# Reshaping a minibinder for an AraC-like protein

The target was an AraC-like DNA-binding protein from Janibacter alkaliphilus, possibly a single domain of it: MVLRGDDLDAVAADDDPQQRAYAQRLLASLASAEETTRTAQVRRLVTVLLPTGRCSAPRVAASLGVERRTLQRWLGAEGETFGGVVTQVRRDRAEGLLIEGRQSLIEVAEALGFTEPSSFSRWFSGEYGVSPSAWQRSR

The starting design was a 64-residue minibinder: SEEKEEKKKIVRKLYDLFMDITEEFIILRFLLNPNNPEEIQRLAHDYARIMRRIFRRMLREIDQ

Predicted starting complex, target first:
Amino acid sequence: MVLRGDDLDAVAADDDPQQRAYAQRLLASLASAEETTRTAQVRRLVTVLLPTGRCSAPRVAASLGVERRTLQRWLGAEGETFGGVVTQVRRDRAEGLLIEGRQSLIEVAEALGFTEPSSFSRWFSGEYGVSPSAWQRSR
Amino acid sequence: SEEKEEKKKIVRKLYDLFMDITEEFIILRFLLNPNNPEEIQRLAHDYARIMRRIFRRMLREIDQ
């Protein structure tokens, strides 16, 4: 899609009610047959955005059309935090990627949203008690 | 130098802008096909790798 200057002006001028409708539609699309909670909706969005390396509570809140405090309140009502959701997604994805064994540890770190491989290794060891390589060998 | 640091600042702002656009594109792709999040995750990963590669190159060129 190629955007032009006048196209951008038109989108900005028309977009406030469409942005609200877009956010509501995004929330509906994030619901799954298994889970329909706010935590599940946030988890699905984190799942697709995590590999960008920029997935944060403010950015996710902005995508949903809400303030960061509102996002935190939604999750808190279900006993969750944004950091907890990120950790859940990272654990689930890390195990799958390591079992498949098709990607380097650098590529796995990137897929989980770590900008440095050392950050991934430190996180994984804290979460699992062993290095990613050791965990992979024990499977 | 001050010139090099000003150019790097511009490059970092461009990186943030392109990543903002990329994230909106990823969300749009998810809305169009919400039942295949694995494909969207791969797309997000690939776009992020491409952007980092391009912007690392731009930063290196400024240092030369």

The site was mostly helical. At its center lay the target's largely nonpolar Val48, Leu49, Pro51 and Thr52, flanked by positive Arg54 and Arg59 and by negative Glu107 and Glu110. The binder's first helix met the arginines with acidic side chains, its second helix faced the glutamates, and both packed against the center.

All structures and binding effects here came from computation rather than experiment. Each variant carried one or two swaps made in the best design so far, called the template, and was compared with it.

## 1. p.Leu31Phe/p.His45Tyr

The p.Leu31Phe/p.His45Tyr variant's engagement with the target was predicted to fade sharply. In the binder's first helix, Leu31 had rested against target Leu26, whereas phenylalanine found no stable partner. In the second, Tyr45 still touched target Glu110 and Ala111 but lacked histidine's hydrogen bond to Glu110 and its contact with Glu107. Either larger ring may have been a poor fit.

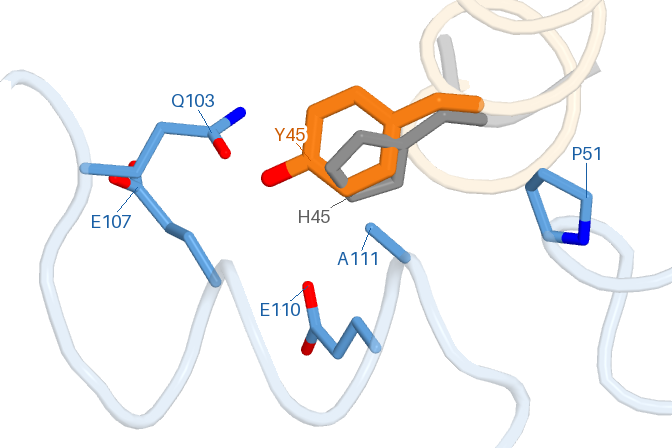
The p.His45Tyr swap, with the old side chain in gray, the new one in orange, and target Pro51, Gln103, Glu107, Glu110 and Ala111 in blue. Dashes in these pictures mark polar contacts in a single prediction; a bond that most other predictions lack is treated as absent in the text.

## 2. p.Glu23Trp/p.Gln41Ile

Modelled binding under p.Glu23Trp/p.Gln41Ile was severely impaired. Tryptophan in the first helix reached more of the target, including Cys55, Val60 and Ser63, but gave up glutamate's salt bridge to Arg54 and hydrogen bond to Thr52. Isoleucine in the second helix lost glutamine's hydrogen bond to the target Thr47 backbone. Binder Phe30 and Ala44 also lost contacts with the central patch, suggesting that added bulk disturbed the fit.

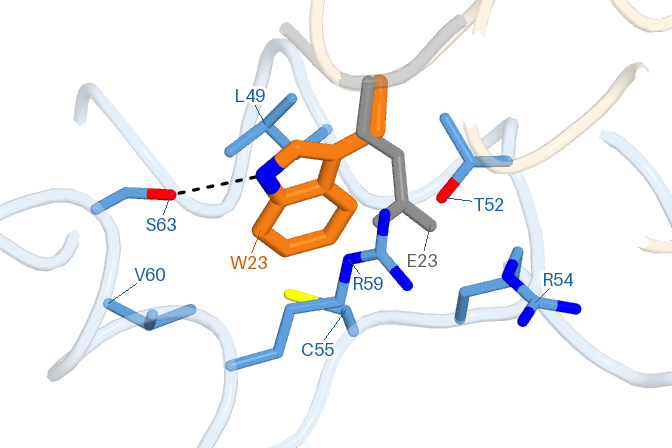
The p.Glu23Trp swap with target Leu49, Thr52, Arg54, Arg59 and Ser63.

## 3. p.Arg52Phe

Mutant p.Arg52Phe had greatly diminished predicted binding. The second-helix arginine had only grazed target Pro51, Thr52 and Glu110, and phenylalanine made no lasting contact. The salt bridge from binder Asp16 to target Arg54 also disappeared. Positive charge near Glu110 may have helped, though such light local contacts hardly explained so large a drop.

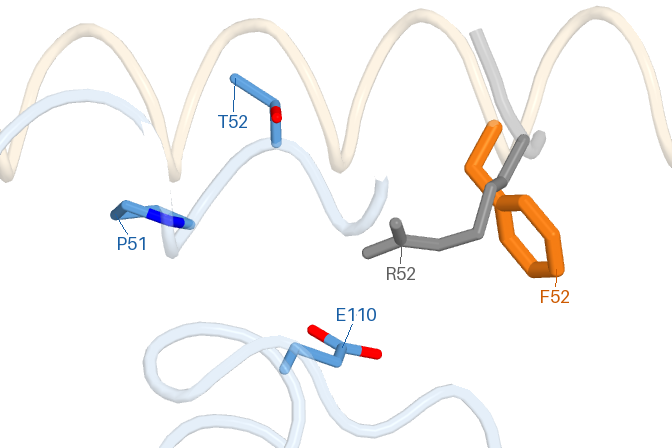
The p.Arg52Phe swap with target Pro51, Thr52 and Glu110.

## 4. p.Leu31Ala/p.Ala44Asp

The p.Leu31Ala/p.Ala44Asp variant was one to drop, computed to bind far worse. Binder Ala31 lost leucine's contact with target Leu26 and merely brushed Arg25 and Ser29. In the second helix, binder Ala44 had sat against target Pro51, but aspartate held no steady contact. A charge probably suited that nonpolar ring poorly, although either swap could have caused the loss.

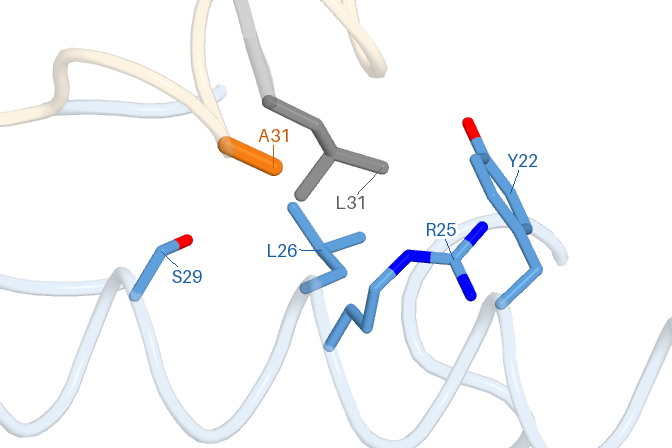
The p.Leu31Ala swap with target Tyr22, Arg25, Leu26 and Ser29.

## 5. p.Gln41Ala

If I had to sum up the prediction for p.Gln41Ala in a word, it'd be better. Glutamine had hydrogen-bonded to the target Thr47 backbone, while alanine only skimmed that region. Elsewhere, binder Glu23 gained a salt bridge to target Arg59 and binder His45 reached target Pro51, though some first-helix packing was lost. A small, helix-favoring residue may have let the binder settle more comfortably. This variant became the template.

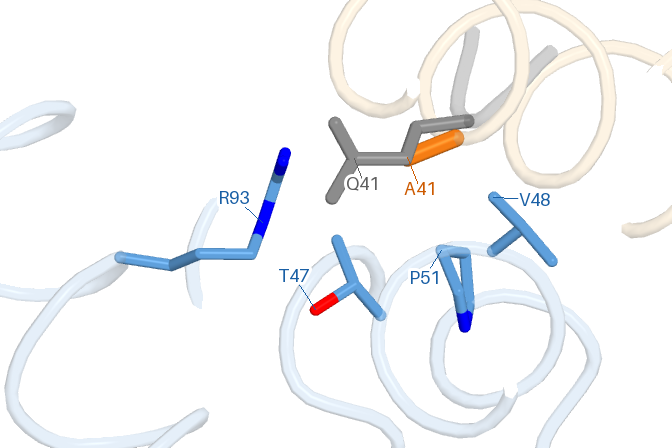
The p.Gln41Ala swap with target Thr47, Val48, Pro51 and Arg93.

## 6. p.Glu23Ala/p.His45Asn

With p.Glu23Ala/p.His45Asn, engagement with the target was predicted to intensify. Binder Ala23 packed against target Arg54 and Arg59 in place of glutamate's salt bridges, while binder Glu24 picked up a bridge to Arg59. Binder Asn45 stayed on target Pro51 and traded histidine's hydrogen bond to Glu110 for one to target Gln103.

Binder Ile27 also moved from target Leu26 toward Arg59 and Ser63. The smaller side chains seemed to allow a different seating, though neither could take the credit alone. Both joined Ala41 in the template.

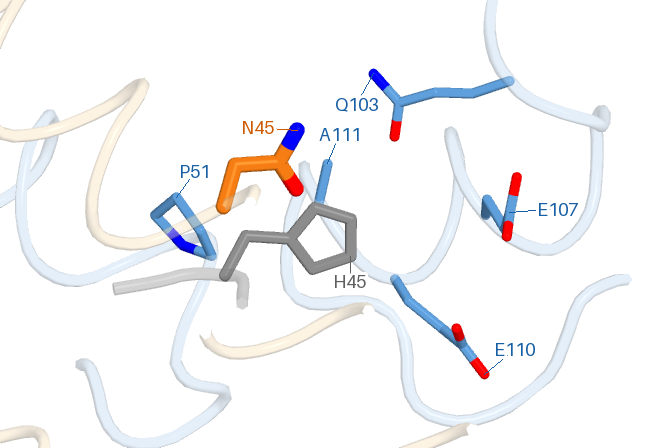
The p.His45Asn swap with target Pro51, Gln103, Glu107, Glu110 and Ala111.

## 7. p.Met19Leu/p.Ala48Ser

Computed binding under p.Met19Leu/p.Ala48Ser was impaired. In the first helix, binder Met19 had spanned target Thr52 and Arg54, and leucine kept only Arg54. In the second, serine hydrogen-bonded to the backbone of target Pro51, which alanine had scarcely touched, but binder Arg52 lost its own bond there. The new bond was therefore only an exchange.

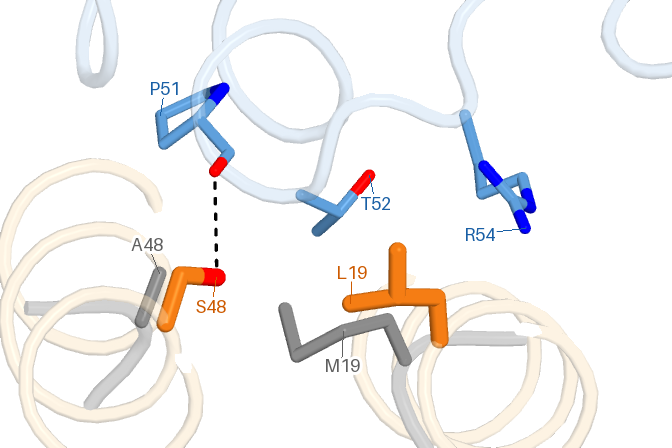
The p.Met19Leu/p.Ala48Ser swaps with target Pro51, Thr52 and Arg54.

## 8. p.Met19Leu/p.Arg52Phe

Mutant p.Met19Leu/p.Arg52Phe showed steeply diminished modelled binding. Leucine again missed target Thr52. In this template, binder Arg52 had bonded to the target Pro51 backbone and leaned on Glu110. Phenylalanine could not donate that hydrogen bond and only grazed Glu110, which also lost its salt bridge with binder Arg56. Together with variant 3, this argued for keeping Arg52.

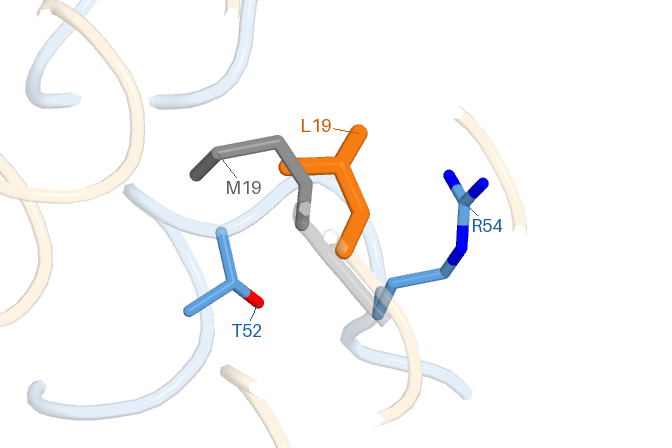
The p.Met19Leu swap with target Thr52 and Arg54.

## 9. p.Met19Leu

On its own, p.Met19Leu was a swap to discard, expected to bind worse. Contact with target Thr52 vanished again, as did the hydrogen bond from binder Asn45 to target Gln103. Methionine's long, flexible chain probably reached across the surface in a way that branched leucine could not.

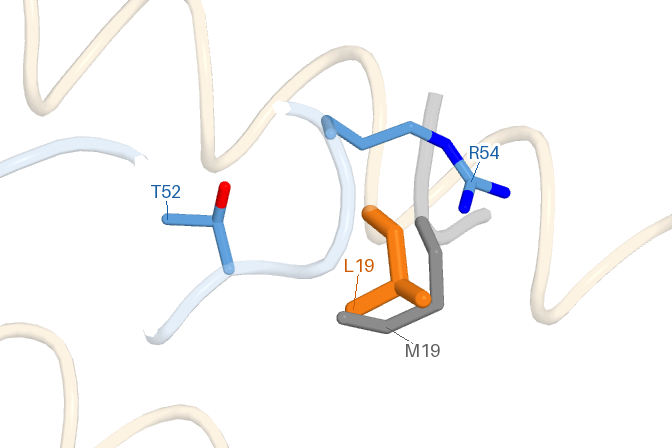
Target Thr52 and Arg54 beside the p.Met19Leu swap.

## 10. p.Ala23Met/p.Arg56Lys

In brief, the prediction for p.Ala23Met/p.Arg56Lys was far worse. Lysine in the second helix kept arginine's salt bridge to target Glu110. Methionine added contact with target Leu49, but binder Glu24 and Ile27 left target Arg59 for Tyr22. Bulk at position 23 may have undone the seating gained in variant 6, although a cost from lysine could not be excluded.

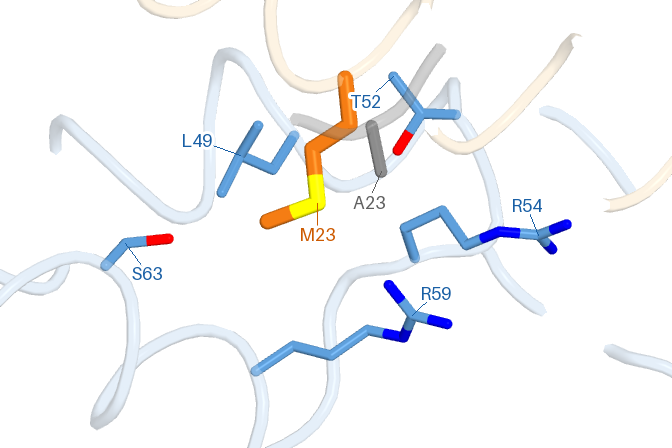
The p.Ala23Met swap with target Leu49, Thr52, Arg54, Arg59 and Ser63.

## 11. p.Met19Leu/p.Arg49Ser

The p.Met19Leu/p.Arg49Ser variant's predicted engagement faded. Binder Arg49, in the second helix, had lain against target Gln103 and paired with Glu107, and the short, neutral serine did neither. Leucine once more lost target Thr52. Since that swap was already harmful alone, the cost of removing Arg49 remained unclear.

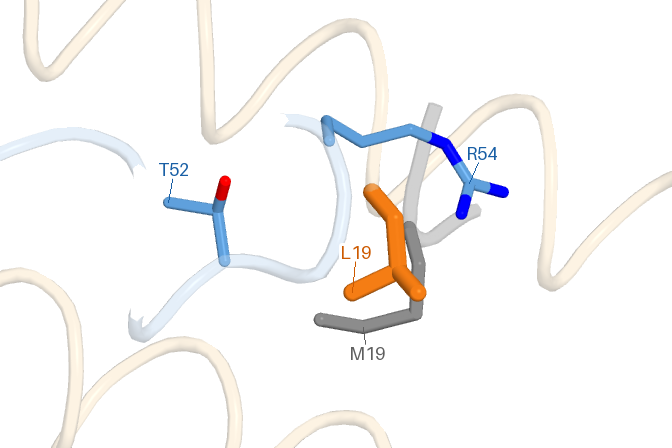
A close-up of p.Met19Leu with target Thr52 and Arg54.

## 12. p.Phe30His

Modelled binding under p.Phe30His was roughly preserved. Histidine covered the same target residues as the first-helix phenylalanine, Arg44, Leu45 and Val48, suggesting that a more polar ring could serve here. Binder Asn45 lost its hydrogen bond to target Gln103 without evident cost, so that bond was probably dispensable. The template kept Phe30.

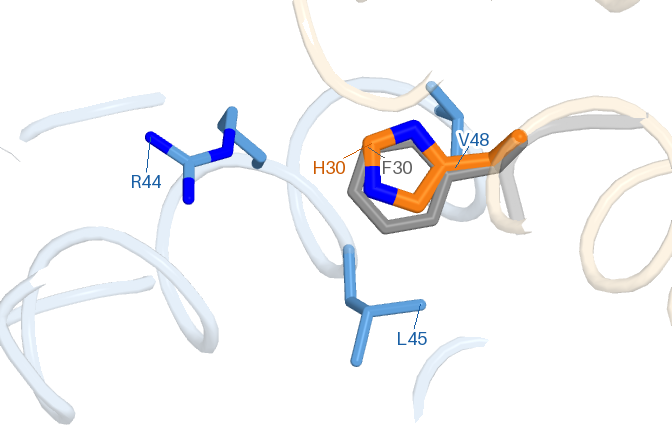
The p.Phe30His swap with target Arg44, Leu45 and Val48.

## 13. p.Pro34Leu/p.Arg56Gln

For mutant p.Pro34Leu/p.Arg56Gln, predicted binding was greatly diminished. Binder Pro34, in the loop between the helices, had touched target Ser29, and binder Arg56 had paired with target Glu110. The variant could not be placed reliably on the target, so its contacts were unknown. A looser loop or the missing charge could have been responsible.

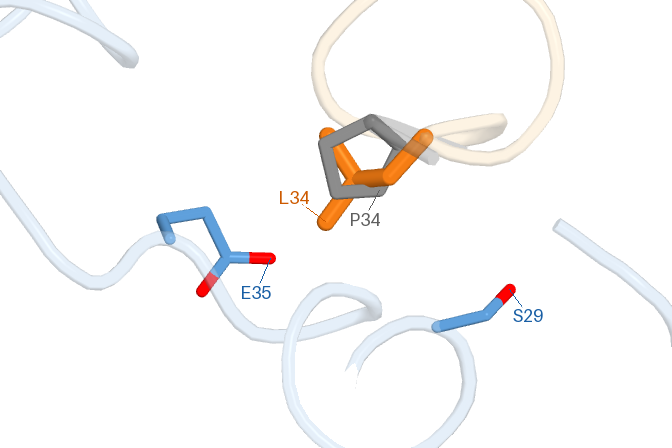
The p.Pro34Leu swap with target Ser29 and Glu35.

## 14. p.Ala41Leu/p.Ala48Gly

The p.Ala41Leu/p.Ala48Gly variant was no keeper, with weaker computed binding. Binder Ala41 by now packed against target Thr47 and Val48, and leucine extended this to Pro51 and Arg93. However, binder Asn45 and Arg49 lost their links to target Gln103, and Arg49 its bridge to Glu107. Glycine, like alanine, hardly met target Pro51. Leucine may have displaced the second helix, or glycine may have destabilized it.

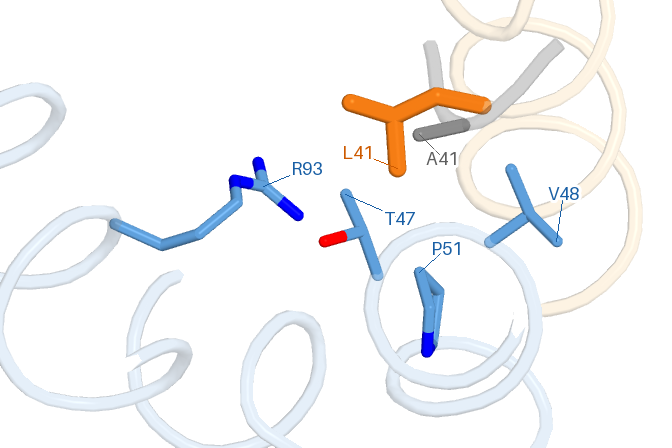
The p.Ala41Leu swap with target Thr47, Val48, Pro51 and Arg93.

## 15. p.Lys9Ala

In a word, the predicted effect of p.Lys9Ala was neutral. Neither side chain at this first-helix position made sustained contact with the target, which likely explained the result. The template stayed unchanged.

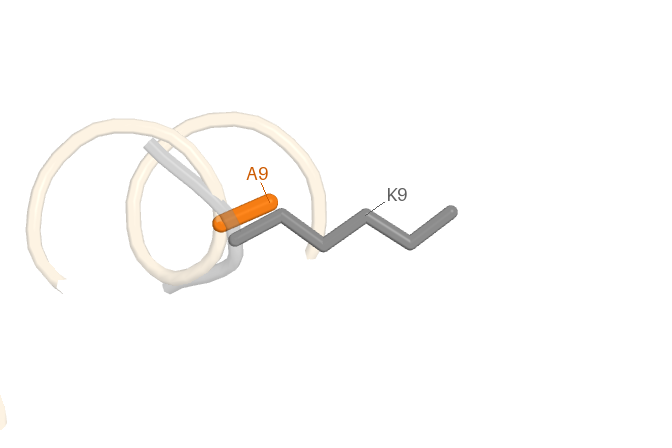
The p.Lys9Ala swap, with no target residue near enough to draw.

## 16. p.Ala48Ser

The p.Ala48Ser variant's engagement was predicted to remain about steady. Serine again replaced alanine's glancing contact with a hydrogen bond to the target Pro51 backbone, perhaps only repaying the cost of taking its hydroxyl out of water. This pointed to leucine as the liability in variant 7. The template kept Ala48.

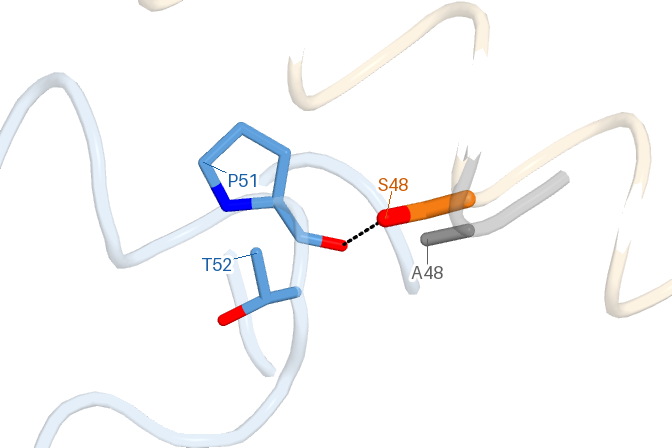
The p.Ala48Ser swap with target Pro51 and Thr52.

## 17. p.Asp16Glu/p.Glu24Trp

Predicted binding under p.Asp16Glu/p.Glu24Trp was impaired. In the first helix, binder Glu16 kept aspartate's salt bridge and backbone hydrogen bond with target Arg54, though binder Met19 lost touch with that arginine. Tryptophan lay against target Arg59 but could not replace glutamate's salt bridge. The lost charge pair was a plausible cause, but neither swap was tested alone.

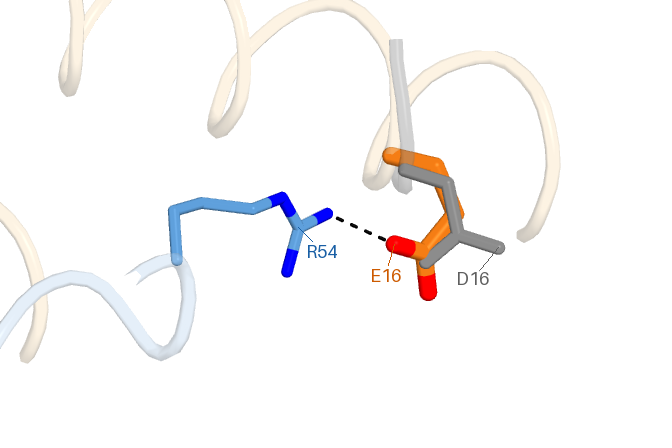
The p.Asp16Glu swap with target Arg54.

## The final design and what the target wants

The best design was variant 6, carrying p.Glu23Ala/p.Gln41Ala/p.His45Asn relative to the start: SEEKEEKKKIVRKLYDLFMDITAEFIILRFLLNPNNPEEIARLANDYARIMRRIFRRMLREIDQ

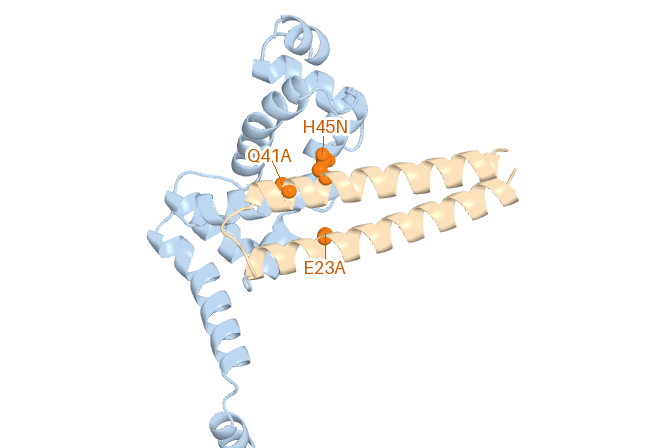
The final complex, with the target in pale blue, the binder in pale orange, and side chains that differ from the start as orange spheres.

Its interface was confidently predicted. Binder Asp16, Asp20 and Glu24 paired with the target's Arg54 and Arg59 patch, while binder Arg49 and Arg56 paired with target Glu107 and Glu110. Between them, binder Ile26, Ile27, Phe30, Ile40 and Ala44 covered the nonpolar center.

Within that layout, the predictions favored a binder with flexible methionine at 19, arginine at 52, small alanine at 41, and the compact pair of Ala23 and Asn45. They tolerated alanine at 9, histidine at 30 and serine at 48, but disfavored leucine at 19 and especially phenylalanine at 52. Paired swaps suggested, less firmly, avoiding bulk at 23 and 41, a charge at 44, and the loss of Glu24, Leu31, Pro34 or Arg56. Overall, the predictions favored matched charges on the flanks and compact side chains at 23, 41 and 45, even where larger ones touched more of the target.